Side-chain swaps in a nanobody against a bacterial Hsp90 activator homologue

The target is a bacterial Activator of Hsp90 ATPase homologue 1/2-like C-terminal domain-containing protein.

Target sequence: MEKTVVHIEAEVNAPLQKVWDDYNSPQAITKWNQASADWYCPSSTVDLRTGGRFQNRMEAKNGSFGFDFEGEYLEVLPLQKIVYRMDDDRKVWINFIEEGDNTRLKIDFEAEDMNPVELQKEGWQAILNSFKNYTENN

Starting nanobody, numbered sequentially rather than by an antibody scheme: EVQLVESGGGVVQPGGSLRLSCAASGFTVRKSFMAWYRQAAGIERELIASIYGRSPPEYVDSVKGRFTISRDNSENTMYLQMNSLRAEDTGLYYCARVDTFNVPSYYWGQGTLVTVSS

A model of the two together, with the target as the first chain:
Amino acid sequence: MEKTVVHIEAEVNAPLQKVWDDYNSPQAITKWNQASADWYCPSSTVDLRTGGRFQNRMEAKNGSFGFDFEGEYLEVLPLQKIVYRMDDDRKVWINFIEEGDNTRLKIDFEAEDMNPVELQKEGWQAILNSFKNYTENN
Amino acid sequence: EVQLVESGGGVVQPGGSLRLSCAASGFTVRKSFMAWYRQAAGIERELIASIYGRSPPEYVDSVKGRFTISRDNSENTMYLQMNSLRAEDTGLYYCARVDTFNVPSYYWGQGTLVTVSS
């Protein structure tokens, strides 16, 4: 069955270099990487290169569950594009587009088939919005 | 419809072994966050082991080295091999599918009772 690709985006009111750095910095990731106040990201490691891996620890604040969100970078074009594959083989494409003094961040991800696509979109968009807010205010 | 059915609980002596099974339907175990929880009398359910994708299984410290979580994707079934059982392992064992988008949420089985008695 053909996988559904979901599109999300945000215009980040920050220069391209800052958006790129904050998106890929473990120190920043542990501050912005959450969909809701019920989750947090206590640690991150990033080897930002083709063939490198990232690992972000995600934990529920009430202690009920935790997991590692991780993947392998398939393509890294600095200040332009990242493609990675999650551990369930779903791909994510991330494009950084300079728009004057701002940056448009476009993300396409392959949806998993266990949950409604709209729920997945809402979750991924919430994380992207958290990133936008962090980057614009720090 | 998502369903999870545990089996394999029973009464064992300290130091004994049991293997719990969780037969799943309505979803694919390999593609889901799957976990075992246990509930002792008067205590909330606690996570003891989890498995997802290609990531190594995770365990709480109290069961590391004694319990092994695994799955058989051809039978859509998750297992918990419990060795070197102790009295404090007594409780109702639940398998769960965990959804992680927003608030953690769960699909639970009915539970299977494990009693470790001297």

All structures and binding changes here are computed predictions, not laboratory measurements.

Trial 1. Q: The binder's Tyr52, in CDR2, hydrogen-bonds to target Asp88, and its Thr100, in CDR3, rests against target Trp39, Phe65 and Phe67. Would you expect swapping tyrosine 52 to asparagine and threonine 100 to tyrosine to loosen the binder's hold?
A: Yes, the predicted hold loosens, so the starting design remains the parent, the best design so far. The variant cannot be placed reliably on the target. Asparagine may fall short of Asp88, or tyrosine may crowd the aromatic patch.

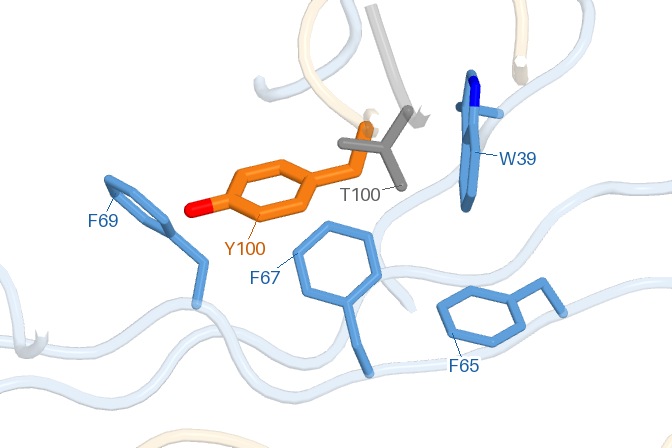
Threonine 100 to tyrosine, with the old side chain gray, the new one orange, and target Trp39, Phe65, Phe67 and Phe69 blue. Dashes in these pictures mark polar contacts in a single prediction; the description keeps to bonds found in a majority of the models.

Trial 2. Q: In CDR3, Arg97 hydrogen-bonds to target Asn115, and Pro104 lies against target Trp39. Is binding enhanced by changing arginine 97 to tryptophan and proline 104 to tyrosine?
A: No, predicted binding is diminished, and the parent stays. The new contacts are uncertain, but two bulky rings may be hard to fit into a loop that also loses proline's stiffness.

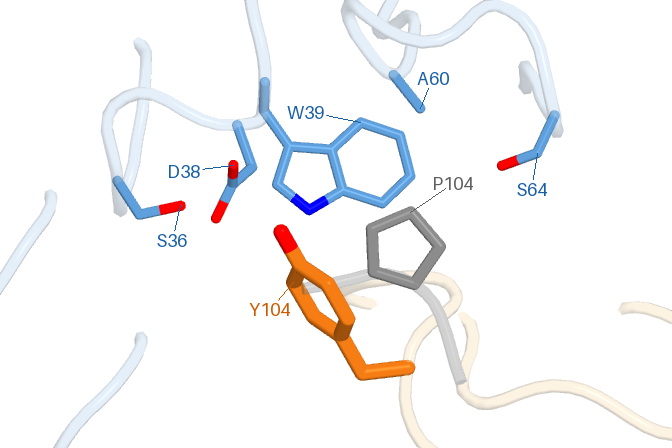
Proline 104 to tyrosine, overlaid on the parent's pose, near target Asp38, Trp39, Ala60 and Ser64.

Trial 3. Q: Binder Arg97, the partner of target Asn115, now changes alone. Which label fits arginine 97 to lysine: beneficial, detrimental, or neutral?
A: Detrimental, by prediction, so arginine is kept. No dependable model of the complex emerges. Since lysine preserves the positive charge, the position probably relies on arginine's reach or its flat, hydrogen-bonding guanidinium group.

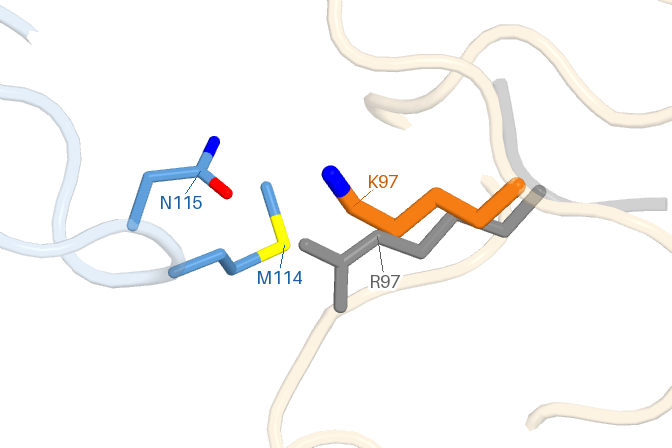
Arginine 97 to lysine, beside target Met114 and Asn115.

Trial 4. Q: Arg54 in CDR2 forms a salt bridge with target Asp89 and a hydrogen bond to the backbone of target Asp87, while Val103 in CDR3 touches target Asp38. Is the interaction likely to be reinforced by arginine 54 to glutamine with valine 103 to alanine?
A: No, it is predicted to be undermined, and both swaps are dropped. The binding geometry is unresolved. Losing a positive charge beside two aspartates is a plausible cost, though the swaps cannot be judged separately.

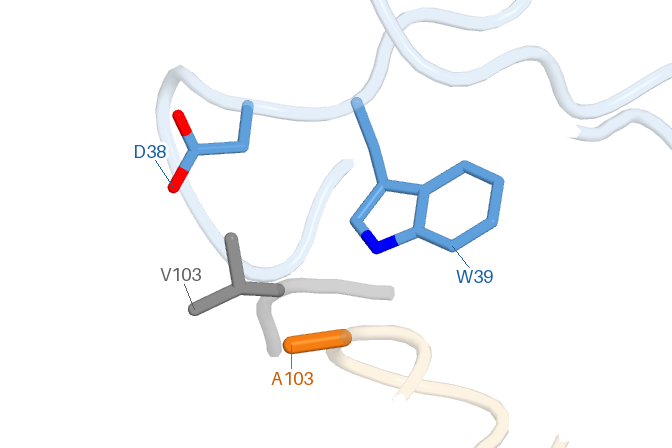
Valine 103 to alanine, overlaid on the parent's pose, with target Asp38 and Trp39.

Trial 5. Q: Ala35 in CDR1 only grazes target Phe65, and Tyr106 in CDR3 hydrogen-bonds to target Ser64. Would you expect alanine 35 to valine and tyrosine 106 to lysine to loosen the hold?
A: Yes, the modelled hold loosens, and the parent stands. With no trustworthy structure, the cause is open: lysine may not reproduce tyrosine's hydrogen bond, or branched valine may need more room than is available.

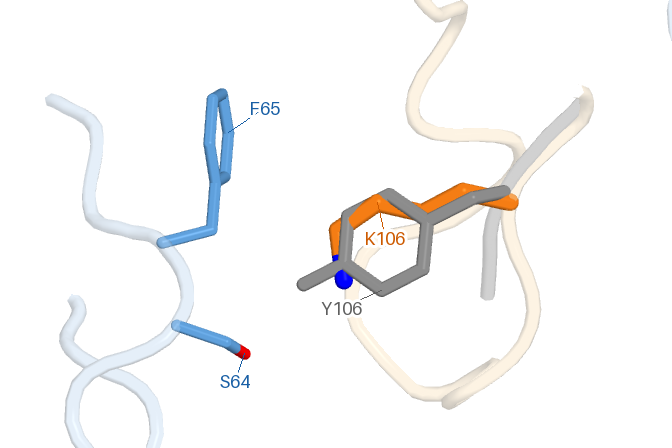
Tyrosine 106 to lysine, overlaid on the parent's pose, with target Ser64 and Phe65.

Trial 6. Q: Asp99 in CDR3 makes only marginal contact with target Asn115. Is binding enhanced by the aspartate 99 to tyrosine variant?
A: No, computed binding is diminished, and aspartate stays. Where this variant sits is unclear. A large ring may disturb the loop, as a light contact need not mean there is space to fill.

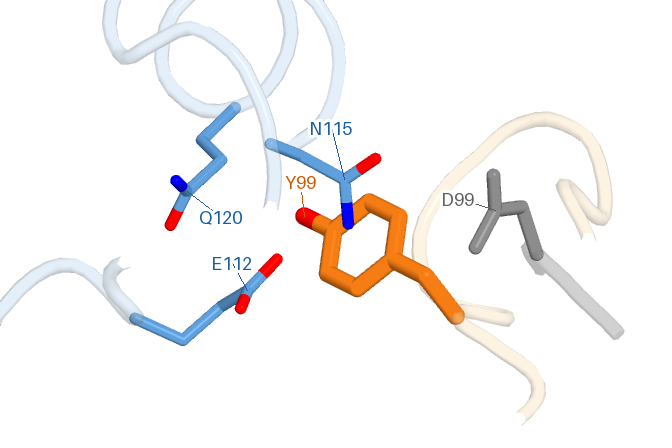
Aspartate 99 to tyrosine, near target Glu112, Asn115 and Gln120.

Trial 7. Q: Phe27 in CDR1 leans on target Met114, and Ser55 in CDR2 hydrogen-bonds to target Glu70. Is phenylalanine 27 to threonine with serine 55 to tyrosine beneficial, detrimental, or neutral?
A: Detrimental in the prediction, so neither swap is kept. The new contacts cannot be read reliably. Threonine offers methionine less nonpolar surface, and tyrosine carries its hydroxyl much farther out than serine, so either could be responsible.

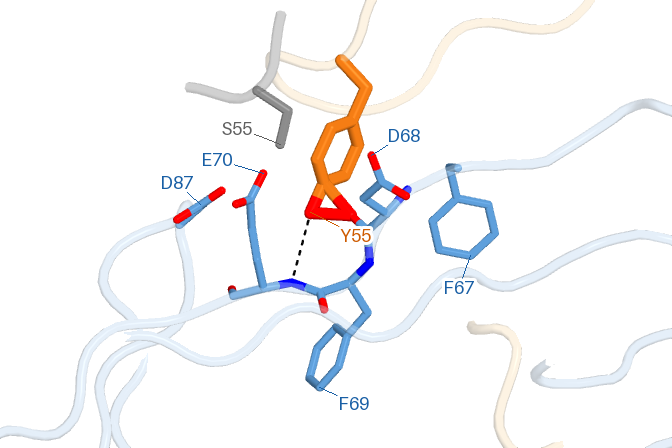
Serine 55 to tyrosine, with target Phe67, Asp68, Glu70 and Asp87.

Trial 8. Q: Binder Arg54 engages target Asp89 and the backbone of target Asp87. Is the interaction likely to be reinforced by arginine 54 to aspartate alone?
A: No, it is expected to be undermined, and the parent is retained. Although no clear bound arrangement emerges, the likely problem is that a short, negative side chain gives up the salt bridge and faces an acidic loop.

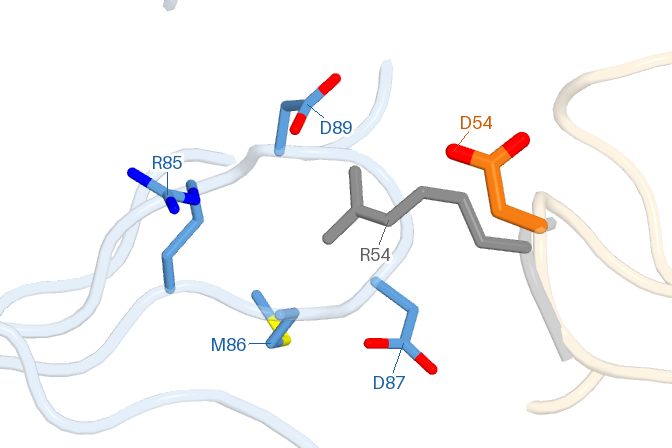
Arginine 54 to aspartate, overlaid on the parent's pose, near target Arg85, Asp87 and Asp89.

Trial 9. Q: In CDR1, Phe27 sits against target Met114, which binder Ser32 just brushes. Would you expect phenylalanine 27 to methionine and serine 32 to methionine to loosen the hold?
A: Yes, it is predicted to loosen, and both swaps are set aside. The variant's placement is uncertain. A flexible chain may substitute poorly for the ring, or extra bulk at position 32 may distort CDR1.

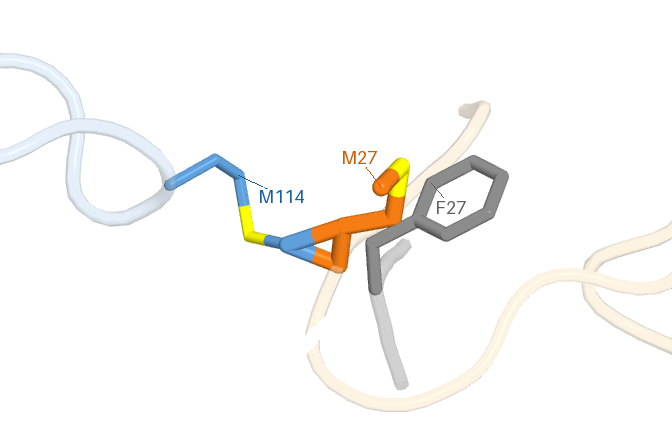
Phenylalanine 27 to methionine, beside target Met114.

Trial 10. Q: Also in CDR1, Thr28 lightly touches target Met114, and Phe33 meets target Phe65 and Phe67. Is binding enhanced by threonine 28 to arginine with phenylalanine 33 to leucine?
A: No, modelled binding is diminished, and the parent carries on. The structure is too uncertain for contacts to explain the result or to assign it to either swap.

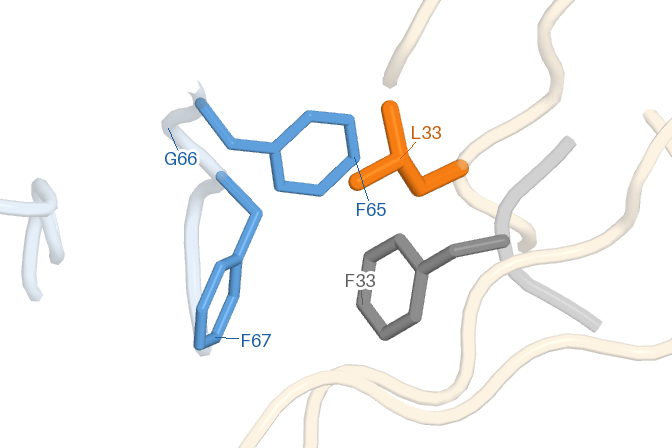
Phenylalanine 33 to leucine, with target Phe65, Gly66 and Phe67.

Trial 11. Q: In CDR3, Phe101 lies against target Glu112, Asn115 and Gln120, and Val103 against target Asp38. Which label fits phenylalanine 101 to leucine with valine 103 to serine: beneficial, detrimental, or neutral?
A: Beneficial, with a large predicted gain, and this variant becomes the parent. Leu101 keeps Asn115 and Gln120 but trades Glu112 for target Leu119, a nonpolar partner. Ser103 still touches Asp38 and now hydrogen-bonds to it and to target Ser36. Both side chains seem better matched to their neighbours, though neither can take sole credit.

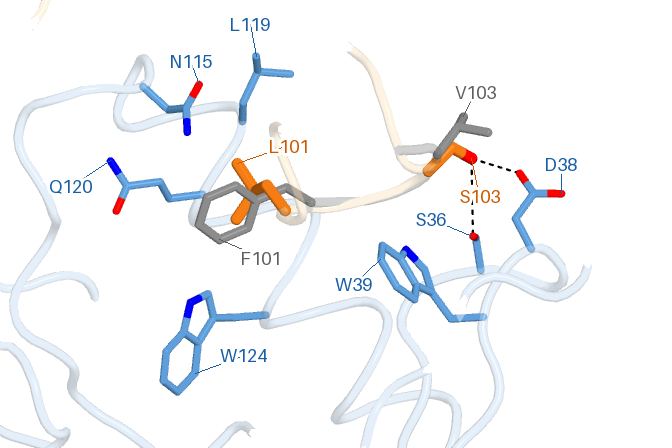
Phenylalanine 101 to leucine and valine 103 to serine, with target Ser36, Asp38, Asn115, Leu119 and Gln120.

Trial 12. Q: Binder Phe33 contacts target Phe65 and Phe67, while binder Leu101 contacts target Asn115, Leu119 and Gln120. Is the interaction likely to be reinforced by phenylalanine 33 to valine and leucine 101 to valine?
A: Yes, it is predicted to be reinforced, and both swaps enter the parent. Val33 keeps only Phe65, and Val101 lets go of Gln120. Elsewhere, binder Val2 reaches target Met114, and binder Arg30 forms a salt bridge with target Asp89. Binder Lys31 loses its bridge to target Asp113 and nears the like-charged target Lys3, while binder Tyr37 and Thr100 lose their respective contacts with target Ser64 and Phe65. Such scattered changes suggest that the nanobody settles into a somewhat different position.

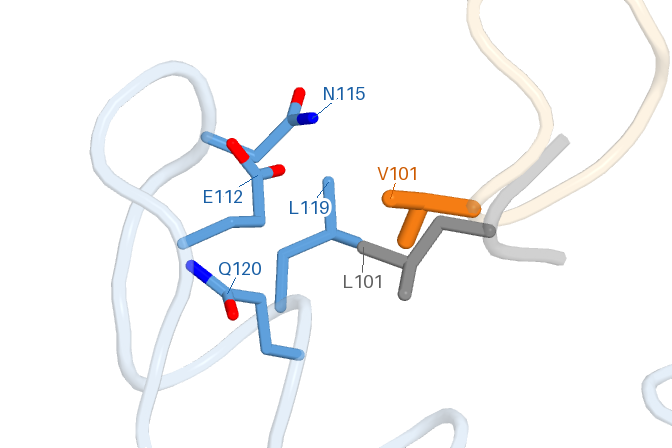
Leucine 101 to valine, with target Glu112, Asn115, Leu119 and Gln120.

Trial 13. Q: Lys31 in CDR1 touches target Asp88 and lies near target Lys3. Binder Arg54 rests on target Asp87, with a backbone hydrogen bond, close to target Arg53. Would you expect lysine 31 to phenylalanine and arginine 54 to lysine to loosen the hold?
A: Yes, the computed hold loosens, and the parent stays. Phe31 and Lys54 keep the aspartate contacts and shed the like-charge pairings, so contacts alone do not explain the loss. Removing a positive charge beside Asp88 may contribute.

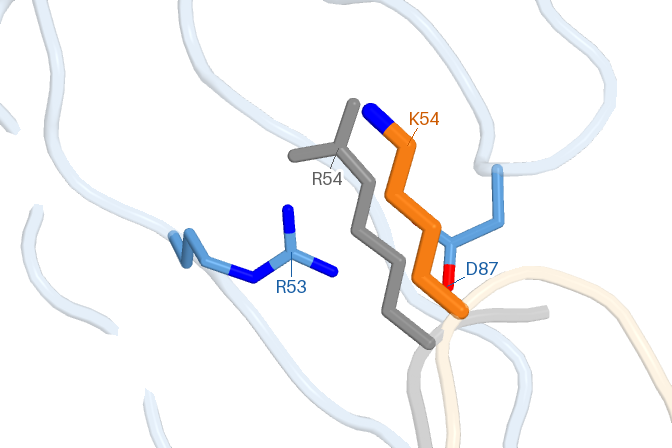
Arginine 54 to lysine, with target Arg53 and Asp87.

Trial 14. Q: Asn102 in CDR3 makes a backbone hydrogen bond to target Trp39. Is binding enhanced by the asparagine 102 to phenylalanine variant?
A: No, predicted binding is essentially unaltered, so asparagine remains. The backbone bond survives, and Phe102 picks up target Leu119 as binder Val101 loses it. One nonpolar contact apparently just replaces another.

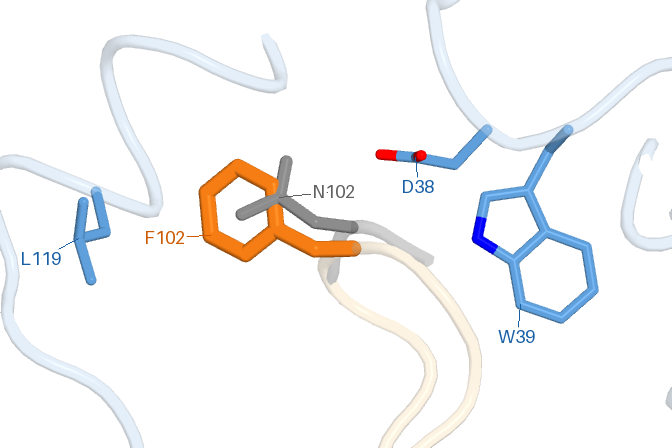
Asparagine 102 to phenylalanine, with target Asp38, Trp39 and Leu119.

Trial 15. Q: Binder Asn102 has its backbone bond to target Trp39, and binder Pro104 nestles among target Trp39, Ala60 and Phe65. Is asparagine 102 to valine with proline 104 to tyrosine beneficial, detrimental, or neutral?
A: Detrimental, with a large predicted loss, and the parent is kept. Tyr104 retains proline's partners and hydrogen-bonds to target Ser64, while binder Val33 and Val101 gain target Phe67 and Glu112, respectively. However, Val102 loses the Trp39 bond as it takes target Leu119 from Val101, and binder Ser103 loses its hydrogen bond and packing with target Asp38. The loop probably changes shape, at a cost the added contacts cannot repay.

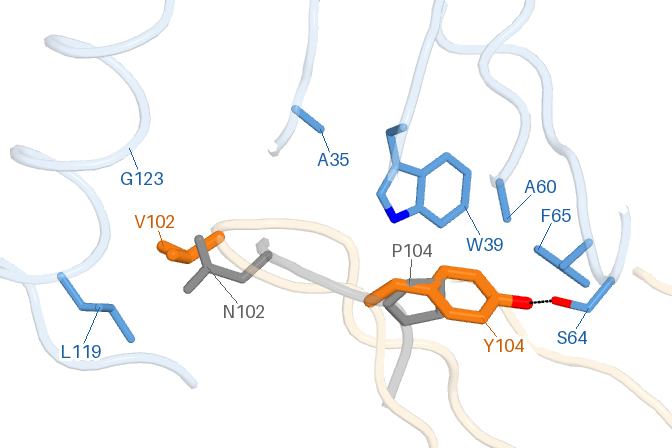
Proline 104 to tyrosine and asparagine 102 to valine, with target Trp39, Ala60, Ser64, Phe65 and Leu119.

Trial 16. Q: Val101 in CDR3 touches target Asn115 and Leu119. Is the interaction likely to be reinforced by valine 101 to leucine?
A: Yes, it is predicted to be reinforced, and this becomes the parent. Leucine keeps both contacts and regains target Gln120, probably through its longer reach. The design now differs from that of trial 11 only at position 33, which points to Val33 as the source of the gain in trial 12.

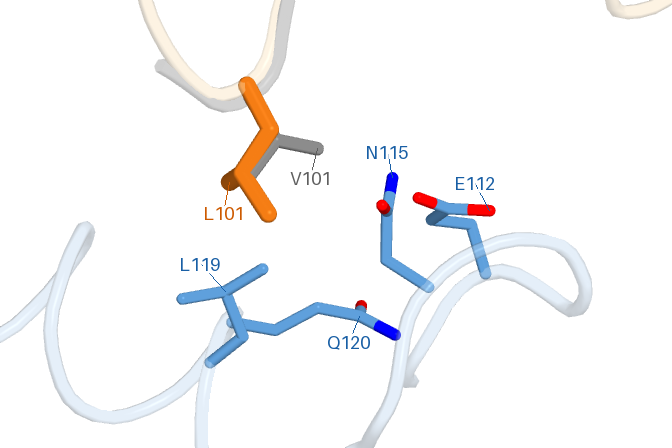
Valine 101 to leucine, with target Glu112, Asn115, Leu119 and Gln120.

Trial 17. Q: In this parent, Asp99 in CDR3 hydrogen-bonds to target Asn115. Would you expect aspartate 99 to serine to loosen the hold?
A: No, the modelled hold is about the same, and the swap is not carried forward. Ser99 keeps the bond and touches target Met114, which binder Phe27 leaves, while binder Arg97 gains a salt bridge with target Asp113. A small polar residue seems sufficient here, charged or not.

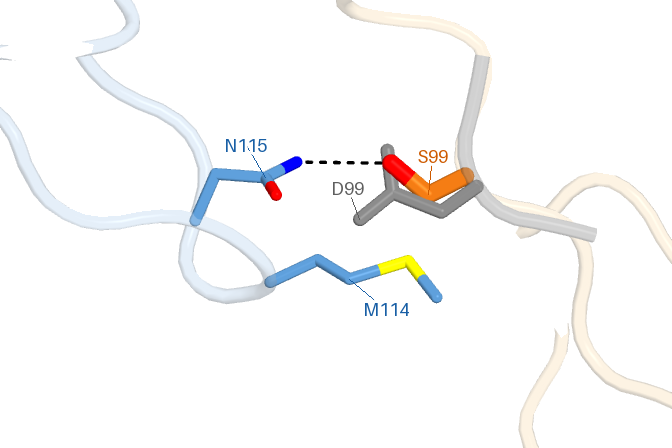
Aspartate 99 to serine, beside target Met114 and Asn115.

Trial 18. Q: Binder Arg54 lies against target Asp87, with a backbone hydrogen bond, near the like charges of target Arg53 and Arg85. Binder Asp99 bonds to target Asn115. Is binding enhanced by arginine 54 to leucine with aspartate 99 to serine?
A: No, predicted binding is diminished, and the parent stands. Leu54 keeps both Asp87 contacts, while Ser99 now only skims Asn115. Because the serine swap alone is neutral, leucine or the combination is the likelier cause. Arginine's fit with the acidic loop may outweigh the nearby repulsion.

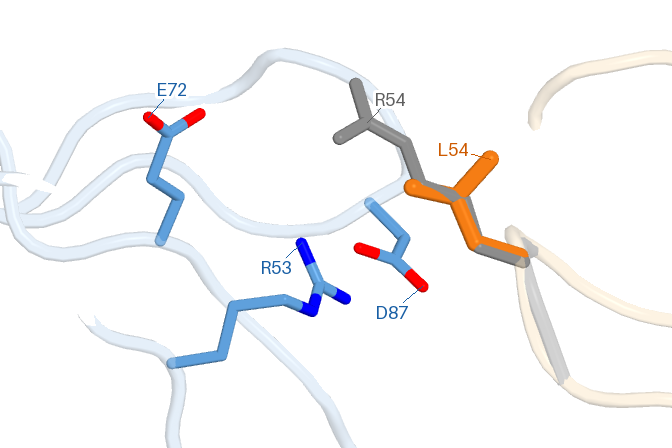
Arginine 54 to leucine, with target Arg53, Glu72 and Asp87.

The best design overall is that of trial 16, predicted to bind far better than the start. It carries phenylalanine 33 to valine, phenylalanine 101 to leucine and valine 103 to serine.

Final sequence: EVQLVESGGGVVQPGGSLRLSCAASGFTVRKSVMAWYRQAAGIERELIASIYGRSPPEYVDSVKGRFTISRDNSENTMYLQMNSLRAEDTGLYYCARVDTLNSPSYYWGQGTLVTVSS

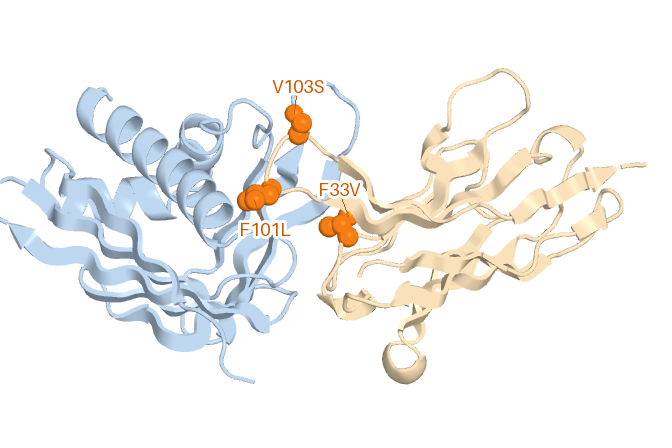
The whole final complex, with the target pale blue, the binder pale orange, and side chains that differ from the start as orange spheres.

Against this target, the predictions favor an interface centred on CDR3, with compact side chains on the target's aromatic patch. Binder Thr100 and Pro104 cover target Trp39, and binder Val33, Leu47, Ser50 and Val98 gather around target Phe65. Valine is preferred to phenylalanine at binder position 33. Position 101 favors leucine, long enough to span target Asn115, Leu119 and Gln120. The best designs also place a small hydrogen-bond donor, Ser103, at target Asp38 and preserve the backbone bond from position 102 to target Trp39.

Around that centre, the predictions favor positive residues facing target Asp87, Asp88 and Asp89, supplied by binder Arg54, Lys31 and Arg30. They also favor keeping binder Arg97 near target Met114, and a small polar residue at position 99. Swaps to avoid include aspartate at 54, lysine at 97 and tyrosine at 99, each unfavorable alone in the starting design. Tyrosine at 55, 100 or 104 is also suspect, although each appears only alongside another swap.